# Mutating a nanobody against a Campylobacter DUF4375 domain-containing protein

Target, the DUF4375 domain-containing protein (possibly a single domain of it): MTDLKIEKNFLPWIYYWIKEASDIKQQKMHWLNEDNIDGGVSSYVELMCSLFDDLNFDDFVENTVSTLGFSDELINSLHDFRDELRNYIAEDDNDDEAIIKDPNWQIVVKKAQNVIVTWNKYKQVSKNNQNLQ

Starting nanobody, numbered sequentially along the chain: QVQLQESGGGLVQPGGSLRLSCAASGDILGPPAVGWYRQAPGHQRELVAVKTGLSSTKYTESVKGRFTISRDNARKMVYLQMNSLKPEDTAVYYCNADVILDSDVTYEVKRYWGQGTQVTVSS

Co-folded model of the target and the binder:
């Protein structure tokens, strides 16, 4: 396995976890089992470990993202989100309900939402350019 | 399209062991989120174990220390080793995978289930 192949294989999972960070309703379903129609199970700790330990998100943002042809807007949104997520301090990492209700967590959520909007826009533009060629 | 097929269920005496296997086929990207759920007659489906990345693992409290989820990405296999089985472990066990599909516009998450395998713990 090459480093580039590993990074491309992980890209959809980076998107997936940012999407979970962007969606309070999904967090309530998966972290708190509230109206859990899809049976998913997750938590704040799982999101943090998946991004930073499993997917090497710091390295992705600092090094990998510049090699993927992403727009400056998307790259900047990823940096903003990563910085906000890293700066967030949970009083109790295991108290998912308290984290969801924390106004400082809502700032992280809004940054994640901006990443998703920007990433979807980037994918749409990239598709249109392929069709023009 | 993803297909999941469980095997390894059966009848076992209390204190015994079983290893459930789940074979995955189809286009699976990266390290999918994989899990085992179970459903006893008259009960709702409950989580048994989930592995949501390369190293992250959760177990329901009643199986901690007795059950172990693992996976072999090269063979596209997920396992549940069940030790020290008790009658209350009797259920249909379902393999689950969350799979990300790359559409040209966005990424989509689809949740797949196997057909289930019966585990019966009885004298």
């Amino acid at each position: 396995m090459t480093d580039l192949k590993i990074e491309k294989n992980f890209l959809p999972w980076i998107y997936y976890w940012i999407k979970e960070a962007s969606d309070i309703k999904q967090q309530k379903m998966h972290w708190l089992n509230e109206d859990n129609i899809d049976g998913g199970v997750s938590s704040y700790v799982e999101l943090m470990c998946s991004l930073f330990d499993d997917l090497n998100f710091d390295d992705f943002v600092e090094n990998t993202v510049s090699t993927l042809g992403f727009s400056d807007e998307l790259i900047n949104s990823l940096h903003d989100f990563r910085d906000e997520l890293r700066n967030y301090i949970a009083e109790d990492d295991n108290d998912d309900e308290a984290i969801i209700k924390d106004p400082n967590w809502q700032i992280v959520v809004k940054k994640a939402q901006n990443v998703i909007v920007t990433w979807n826009k980037y994918k749409q533009v990239s598709k249109n350019n392929q069709n023009l060629q | 399209q993803v297909q999941l097929q469980e095997s390894g269920g059966g009848l076992v005496q209390p204190g015994g062991s079983l290893r459930l296997s789940c074979a995955a086929s189809g286009d699976i990207l990266g390290p999918p989120a994989v899990g085992w759920y179970r459903q006893a007659p008259g009960h709702q489906r409950e989580l048994v174990a989930v592995k949501t990345g390369l190293s992250s693992t959760k177990y329901t409290e009643s199986v901690k220390g007795r059950f172990t989820i693992s996976r072999d990405n090269a063979r596209k296999m997920v396992y549940l080793q069940m030790n020290s089985l008790k009658p209350e472990d009797t259920a249909v066990y379902y393999c689950n995978a969350d799979v990300i599909l790359d559409s040209d516009v966005t990424y989509e998450v689809k949740r797949y289930w196997g057909q289930g395998t019966q585990v019966t713990v009885s004298s």

All structures and binding effects described here were predicted, and none was measured.

## Trial 1: A33K+T52Y+I100F

The A33K+T52Y+I100F variant's predicted binding paralleled that of the starting design, which remained the baseline.

In the binder's CDR1, K33 kept alanine's contact with target W13 and added a salt bridge to target E46. In CDR2, Y52 lost threonine's hydrogen bond to E46 but packed against it and target S42. In CDR3, F100 extended isoleucine's packing on target P12 and W13 to Y16. However, binder D102, S103 and D104 lost contacts with target K123 and K127, so gains and losses may have cancelled.

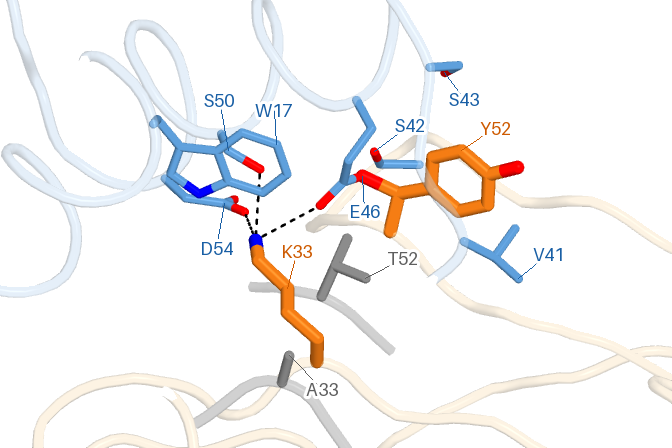
T52Y and A33K near target W17, S42 and E46, with old side chains gray, new ones orange and target residues blue. In every panel, a dashed line is a polar contact in that particular model; the text counts only contacts that most of the models share.

## Trial 2: L54A+D102L

L54A+D102L likely disfavored complex formation and was dropped.

Binder L54, in CDR2, had packed against target D54 and hydrogen-bonded to it through the backbone, while binder D102 had formed a salt bridge with target K123. The variant could not be placed reliably on the target. Alanine offers less packing surface and leucine has no charge, so either could have been responsible.

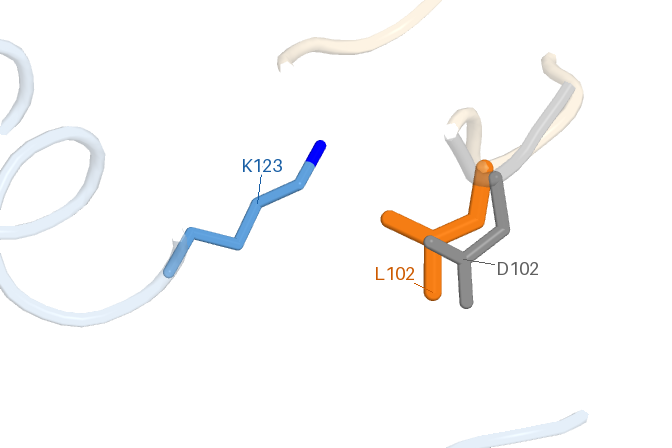
D102L beside target K123.

## Trial 3: Y107H

Following Y107H, the target was expected to be bound less well than by the baseline.

The binder's Y107, in CDR3, had nestled against target P12, Y15, W119 and K123. Rings and a lysine's long hydrocarbon stem make good partners for a large aromatic side chain. The smaller, more polar histidine probably covered them poorly, though no dependable model of the complex emerged. Tyrosine stayed.

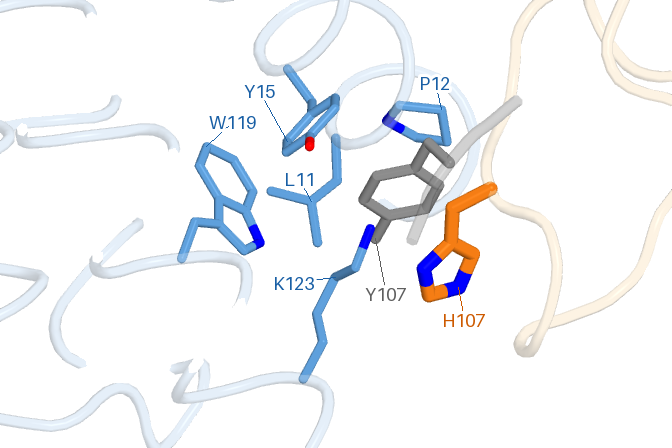
Y107H among target P12, Y15, W119 and K123.

## Trial 4: P31L+D98T+Y107L

Variant P31L+D98T+Y107L showed a loss in predicted affinity and was discarded.

Binder P31, in CDR1, had rested on target F10 and W13, whereas D98, in CDR3, had only grazed target W13 and Y16. The mutations removed proline's rigidity, aspartate's charge and the ring at binder position 107 all at once. With the variant's position on the target uncertain, their effects could not be separated.

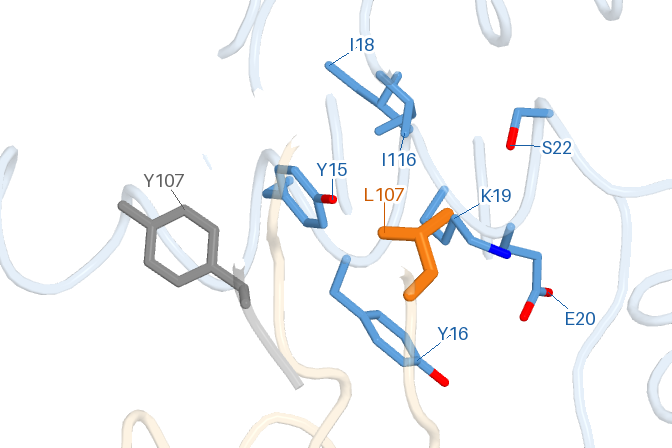
Y107L near target Y15, Y16 and K19, with the variant superimposed on the earlier design's pose.

## Trial 5: S56N+Y107R

In modelled binding, the S56N+Y107R variant underperformed the baseline and was set aside.

Binder S56, in CDR2, had hydrogen-bonded to target E46. Asparagine can also donate such a bond, but with a different reach. Arginine at binder position 107 would put a positive charge near target K123 in place of tyrosine's ring. Either might have hurt, and no convincing arrangement of the complex was found.

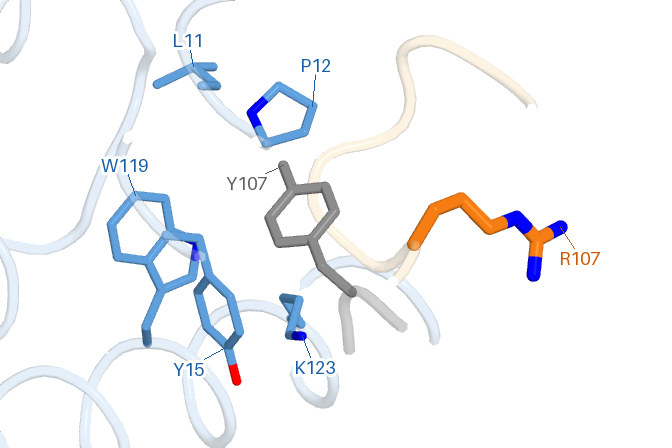
Y107R among target P12, Y15, W119 and K123.

## Trial 6: Y107M

Y107M was predicted to disfavor complex formation, so the baseline stood.

Methionine is hydrophobic but flexible, with no flat face to lay against target P12, Y15 and W119. Its contacts could not be established. Together with the histidine, leucine and arginine variants, this suggested that binder position 107 needed tyrosine's size and shape as well as its hydrophobic surface.

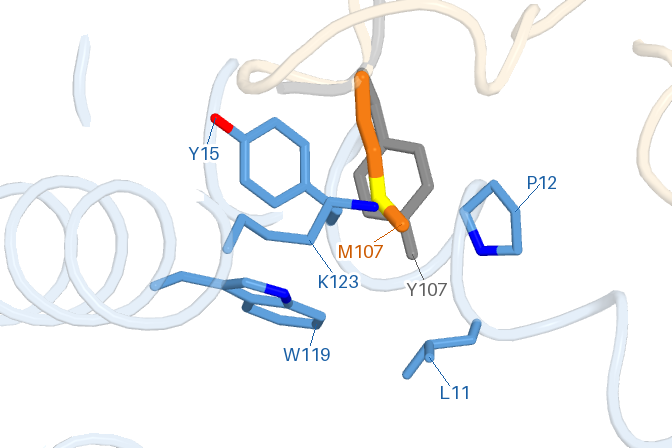
Y107M among target L11, P12, Y15, W119 and K123.

## Trial 7: R111H

With R111H, the target was expected to be bound better, and the variant became the baseline.

Binder R111, in CDR3, had packed on target D38 and hydrogen-bonded to the backbone of D38 and G39. Histidine kept the D38 contacts and gave up the G39 bond. Elsewhere, binder P32 now packed on target Y16, binder L54 reached target W13, and binder D98 hydrogen-bonded to Y16. The shorter side chain may have let the nanobody settle more closely against these aromatic residues.

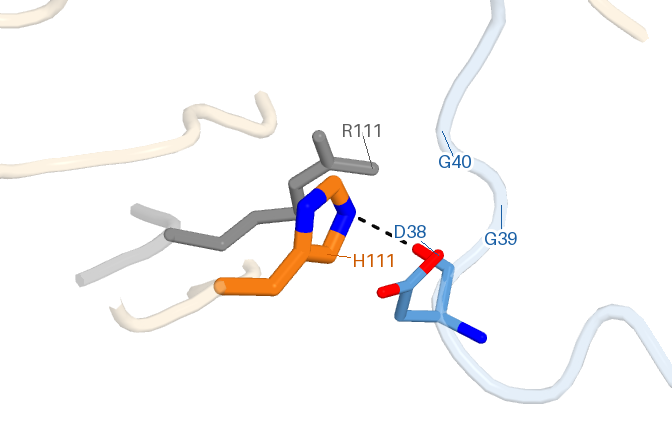
R111H beside target D38, G39 and G40.

## Trial 8: A33I

Variant A33I showed a loss in computed affinity and was not kept.

The binder's A33 had made only glancing contact with target Y16. Isoleucine offers more hydrophobic surface, but its branched side chain needs room, which this baseline may not have provided. The modelled complex was too uncertain to show the cause.

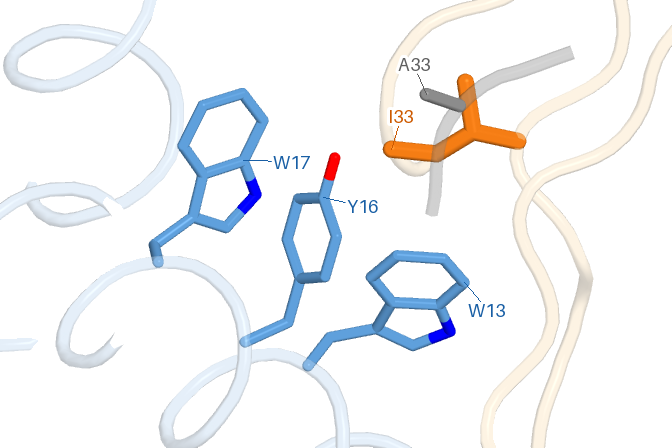
A33I near target W13, Y16 and W17.

## Trial 9: D98S

The D98S variant's predicted binding fell far short of the baseline's, so aspartate stayed.

Binder D98 had packed against target Y16 and hydrogen-bonded to it, despite lying near the like charge of target D38. Serine would remove that repulsion, but it is shorter and a weaker hydrogen-bond acceptor. No reliable binding geometry emerged. The link to Y16 was probably worth more than the repulsion cost.

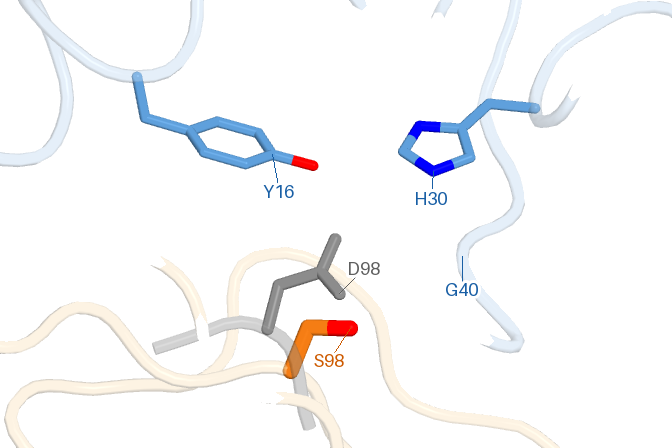
D98S near target Y16, H30 and G40.

## Trial 10: T52I+K58R+T106G

T52I+K58R+T106G was predicted to favor complex formation strongly and became the baseline.

Binder T52 had packed on target W17 and E46 and hydrogen-bonded to E46. Isoleucine lost that bond but extended the packing to target V41 and S42. Binder K58, in CDR2, had lacked a steady contact, whereas arginine packed on V41 and formed a salt bridge with E46. Binder S56 also packed against E46. In CDR3, T106G gave up hydrogen bonds to target Y15 and N120, leaving glycine just brushing target K123.

Plausibly, isoleucine covered the hydrophobic surface while arginine took over as a polar partner for E46, although the trial isolated none of the mutations.

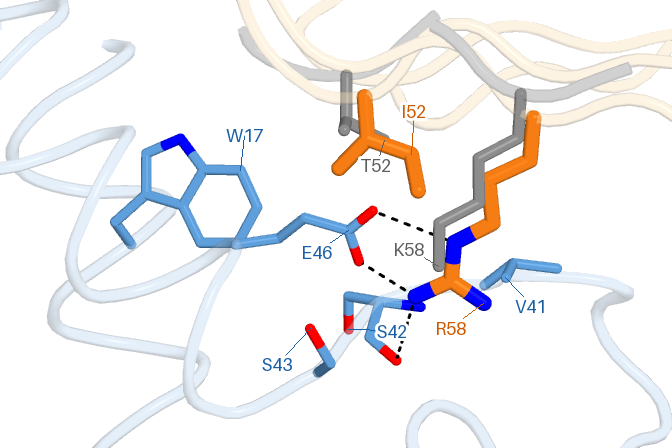
T52I and K58R near target W17, V41, S42 and E46.

## Trial 11: R58K+D104S

Following R58K+D104S, the target was expected to be bound less well, and the baseline was retained.

Lysine at binder position 58 kept the charge but lost arginine's V41 packing and E46 salt bridge on the target. Serine at binder position 104 lost aspartate's salt bridge to target K127. Binder L54 gained contact with target F10, but binder I52 stopped packing on target S42, as did binder S56 on E46. Arginine's broad, flat tip probably suited this site better than lysine's, though either lost bridge could have mattered.

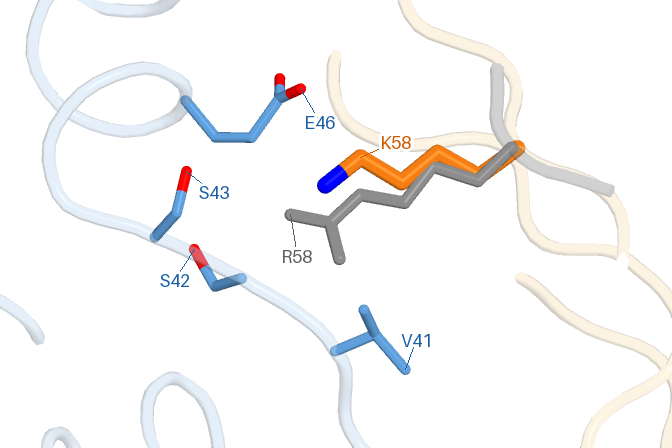
R58K near target V41, S42 and E46.

## Trial 12: I52A+G53D+L54H

Variant I52A+G53D+L54H showed a large loss in predicted affinity and was dropped.

Binder A52 kept only the contact with target E46, abandoning W17, V41 and S42. Replacing binder G53 with aspartate put a negative charge near target D54. Binder H54 hydrogen-bonded to D54 but traded leucine's packing on target W13 and D54 for contacts with E46 and C49. The nanobody shifted, and its framework residues Y37 and L47 let go of target G39 and V41. New contacts from binder L29, S55 and S56 apparently did not offset the lost packing and added repulsion.

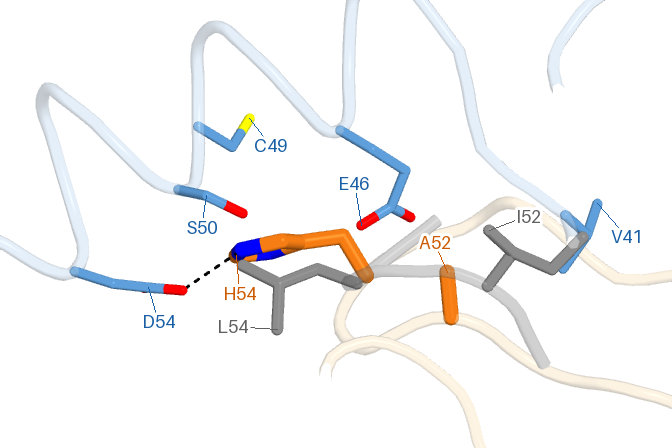
L54H and I52A near target V41, E46, C49 and D54, with the old binder superimposed on the new pose.

## Trial 13: P31M

The P31M variant outperformed the baseline in modelled binding and replaced it.

In this setting, both proline and methionine at binder position 31 only skimmed target W13. The binder's framework residue N73 gained packing on W13, while its L47 lost contact with target V41. Removing proline may have relaxed CDR1, but the contacts did not clearly explain the gain.

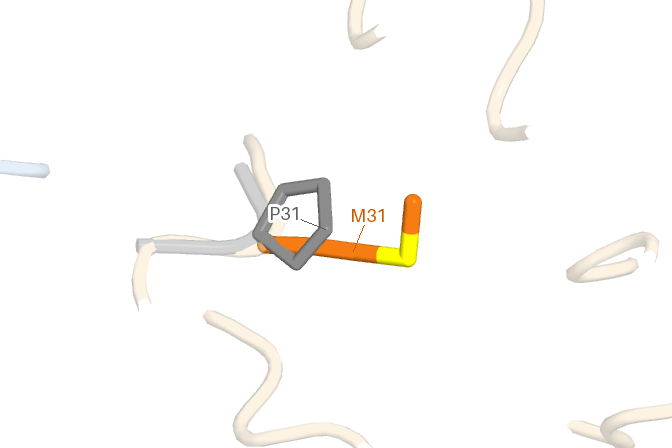
P31M, with no target residue near enough to be drawn.

## Trial 14: A33I+V34A

A33I+V34A likely favored complex formation and became the baseline.

Where alanine had hardly reached target Y16, binder I33 packed on both Y16 and W17. Binder position 34 made no steady target contact with either side chain. Binder Y37 moved its hydrogen bond from the backbone of target G39 to that of G40, binder N96 packed on G39, and binder S55 gained a backbone hydrogen bond to target D54.

A33I alone had been unfavorable in trial 8. The smaller neighbor at position 34 may have helped accommodate it, but so may the mutations adopted in between.

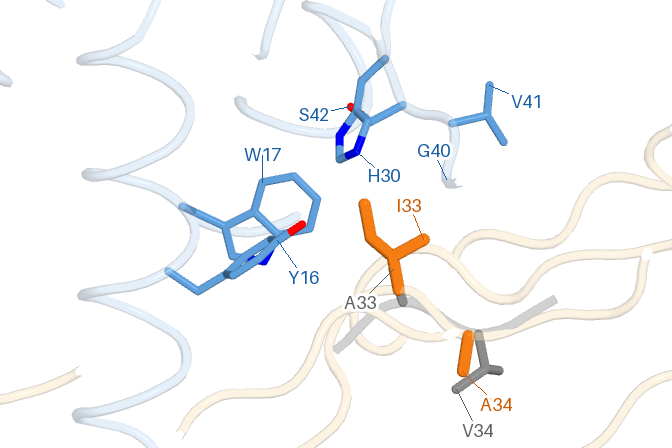
A33I and V34A near target Y16, W17, H30 and V41.

## Trial 15: I33L+G53E+N96S

After I33L+G53E+N96S, the target was expected to be bound far less well, so the baseline stayed.

Binder L33 lost isoleucine's packing on target Y16 and W17, only grazing Y16 and V41. Binder E53 packed on target W13, where glycine had made slight contact, but binder L54 lost its own W13 contact and I52 lost target V41. In CDR3, S96 lacked asparagine's hydrogen bonds to the backbone of target D38 and G40, and its packing on G39. Leucine's different branching, glutamate's bulk and serine's short reach could each have spoiled the fit.

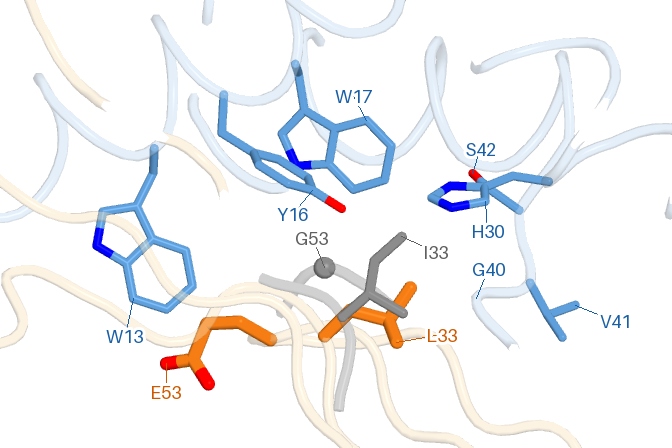
I33L and G53E near target W13, Y16, W17 and V41.

## Trial 16: I52A+S55G+D98F

Variant I52A+S55G+D98F showed a large loss in computed affinity and was not adopted.

Binder A52 again packed only on target E46, and G55 lost serine's hydrogen bonds to target D54. Binder F98 gave up aspartate's hold on target Y16 and packed on H30, D38 and G40 instead, while binder N96 lost its contacts with target G39 and G40. The bulky ring may have crowded that loop, though the other mutations also removed contacts.

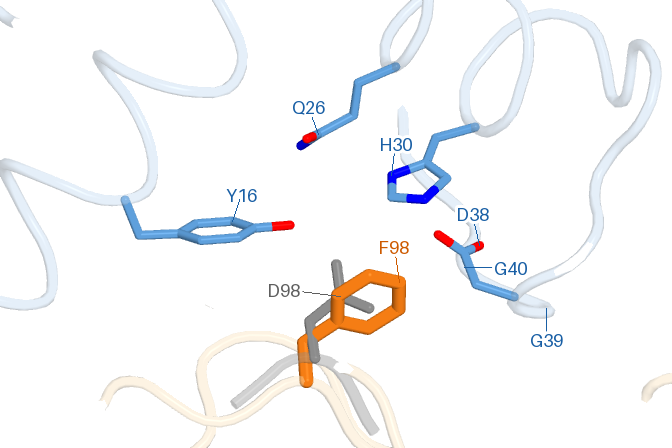
D98F near target Y16, H30, D38 and G40.

## The best design

The best design carried P31M+A33I+V34A+T52I+K58R+T106G+R111H. It was predicted to bind far better than the starting nanobody, and its interface was modelled with confidence.

Final sequence: QVQLQESGGGLVQPGGSLRLSCAASGDILGMPIAGWYRQAPGHQRELVAVKIGLSSTRYTESVKGRFTISRDNARKMVYLQMNSLKPEDTAVYYCNADVILDSDVGYEVKHYWGQGTQVTVSS

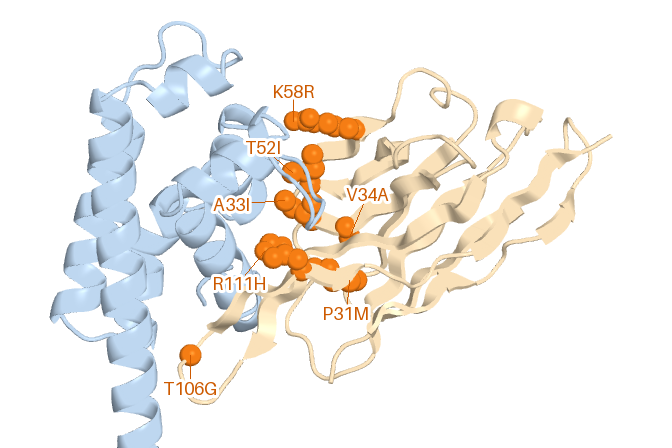
The final complex, with the target pale blue, the binder pale orange and the side chains that differ from the start shown as orange spheres.

## What this target wants from a binder

The predictions favored hydrophobic cover for target P12, W13, Y16, W17 and V41, supplied mainly by binder I33, I52, L54 and I100. Binder position 107 called for tyrosine's large ring against target P12, Y15, W119 and K123. Isoleucine at position 33 suited only the later setting, which included A34.

Polar partners with the appropriate reach completed the modelled interface. Binder R58 and S56 engaged target E46, binder S55 bonded to target D54, and binder D102 paired with target K123. Binder D98 held target Y16, while binder Y37, N96, H111 and W113 lined the target loop from I37 to G40, with histidine preferred to arginine at position 111.

The predictions argued most directly against replacing binder Y107 or D98. On evidence from combined mutations only, they also discouraged shrinking binder I52 or N96, exchanging R58 for lysine, and putting an acidic side chain in place of G53, near the target's own D54.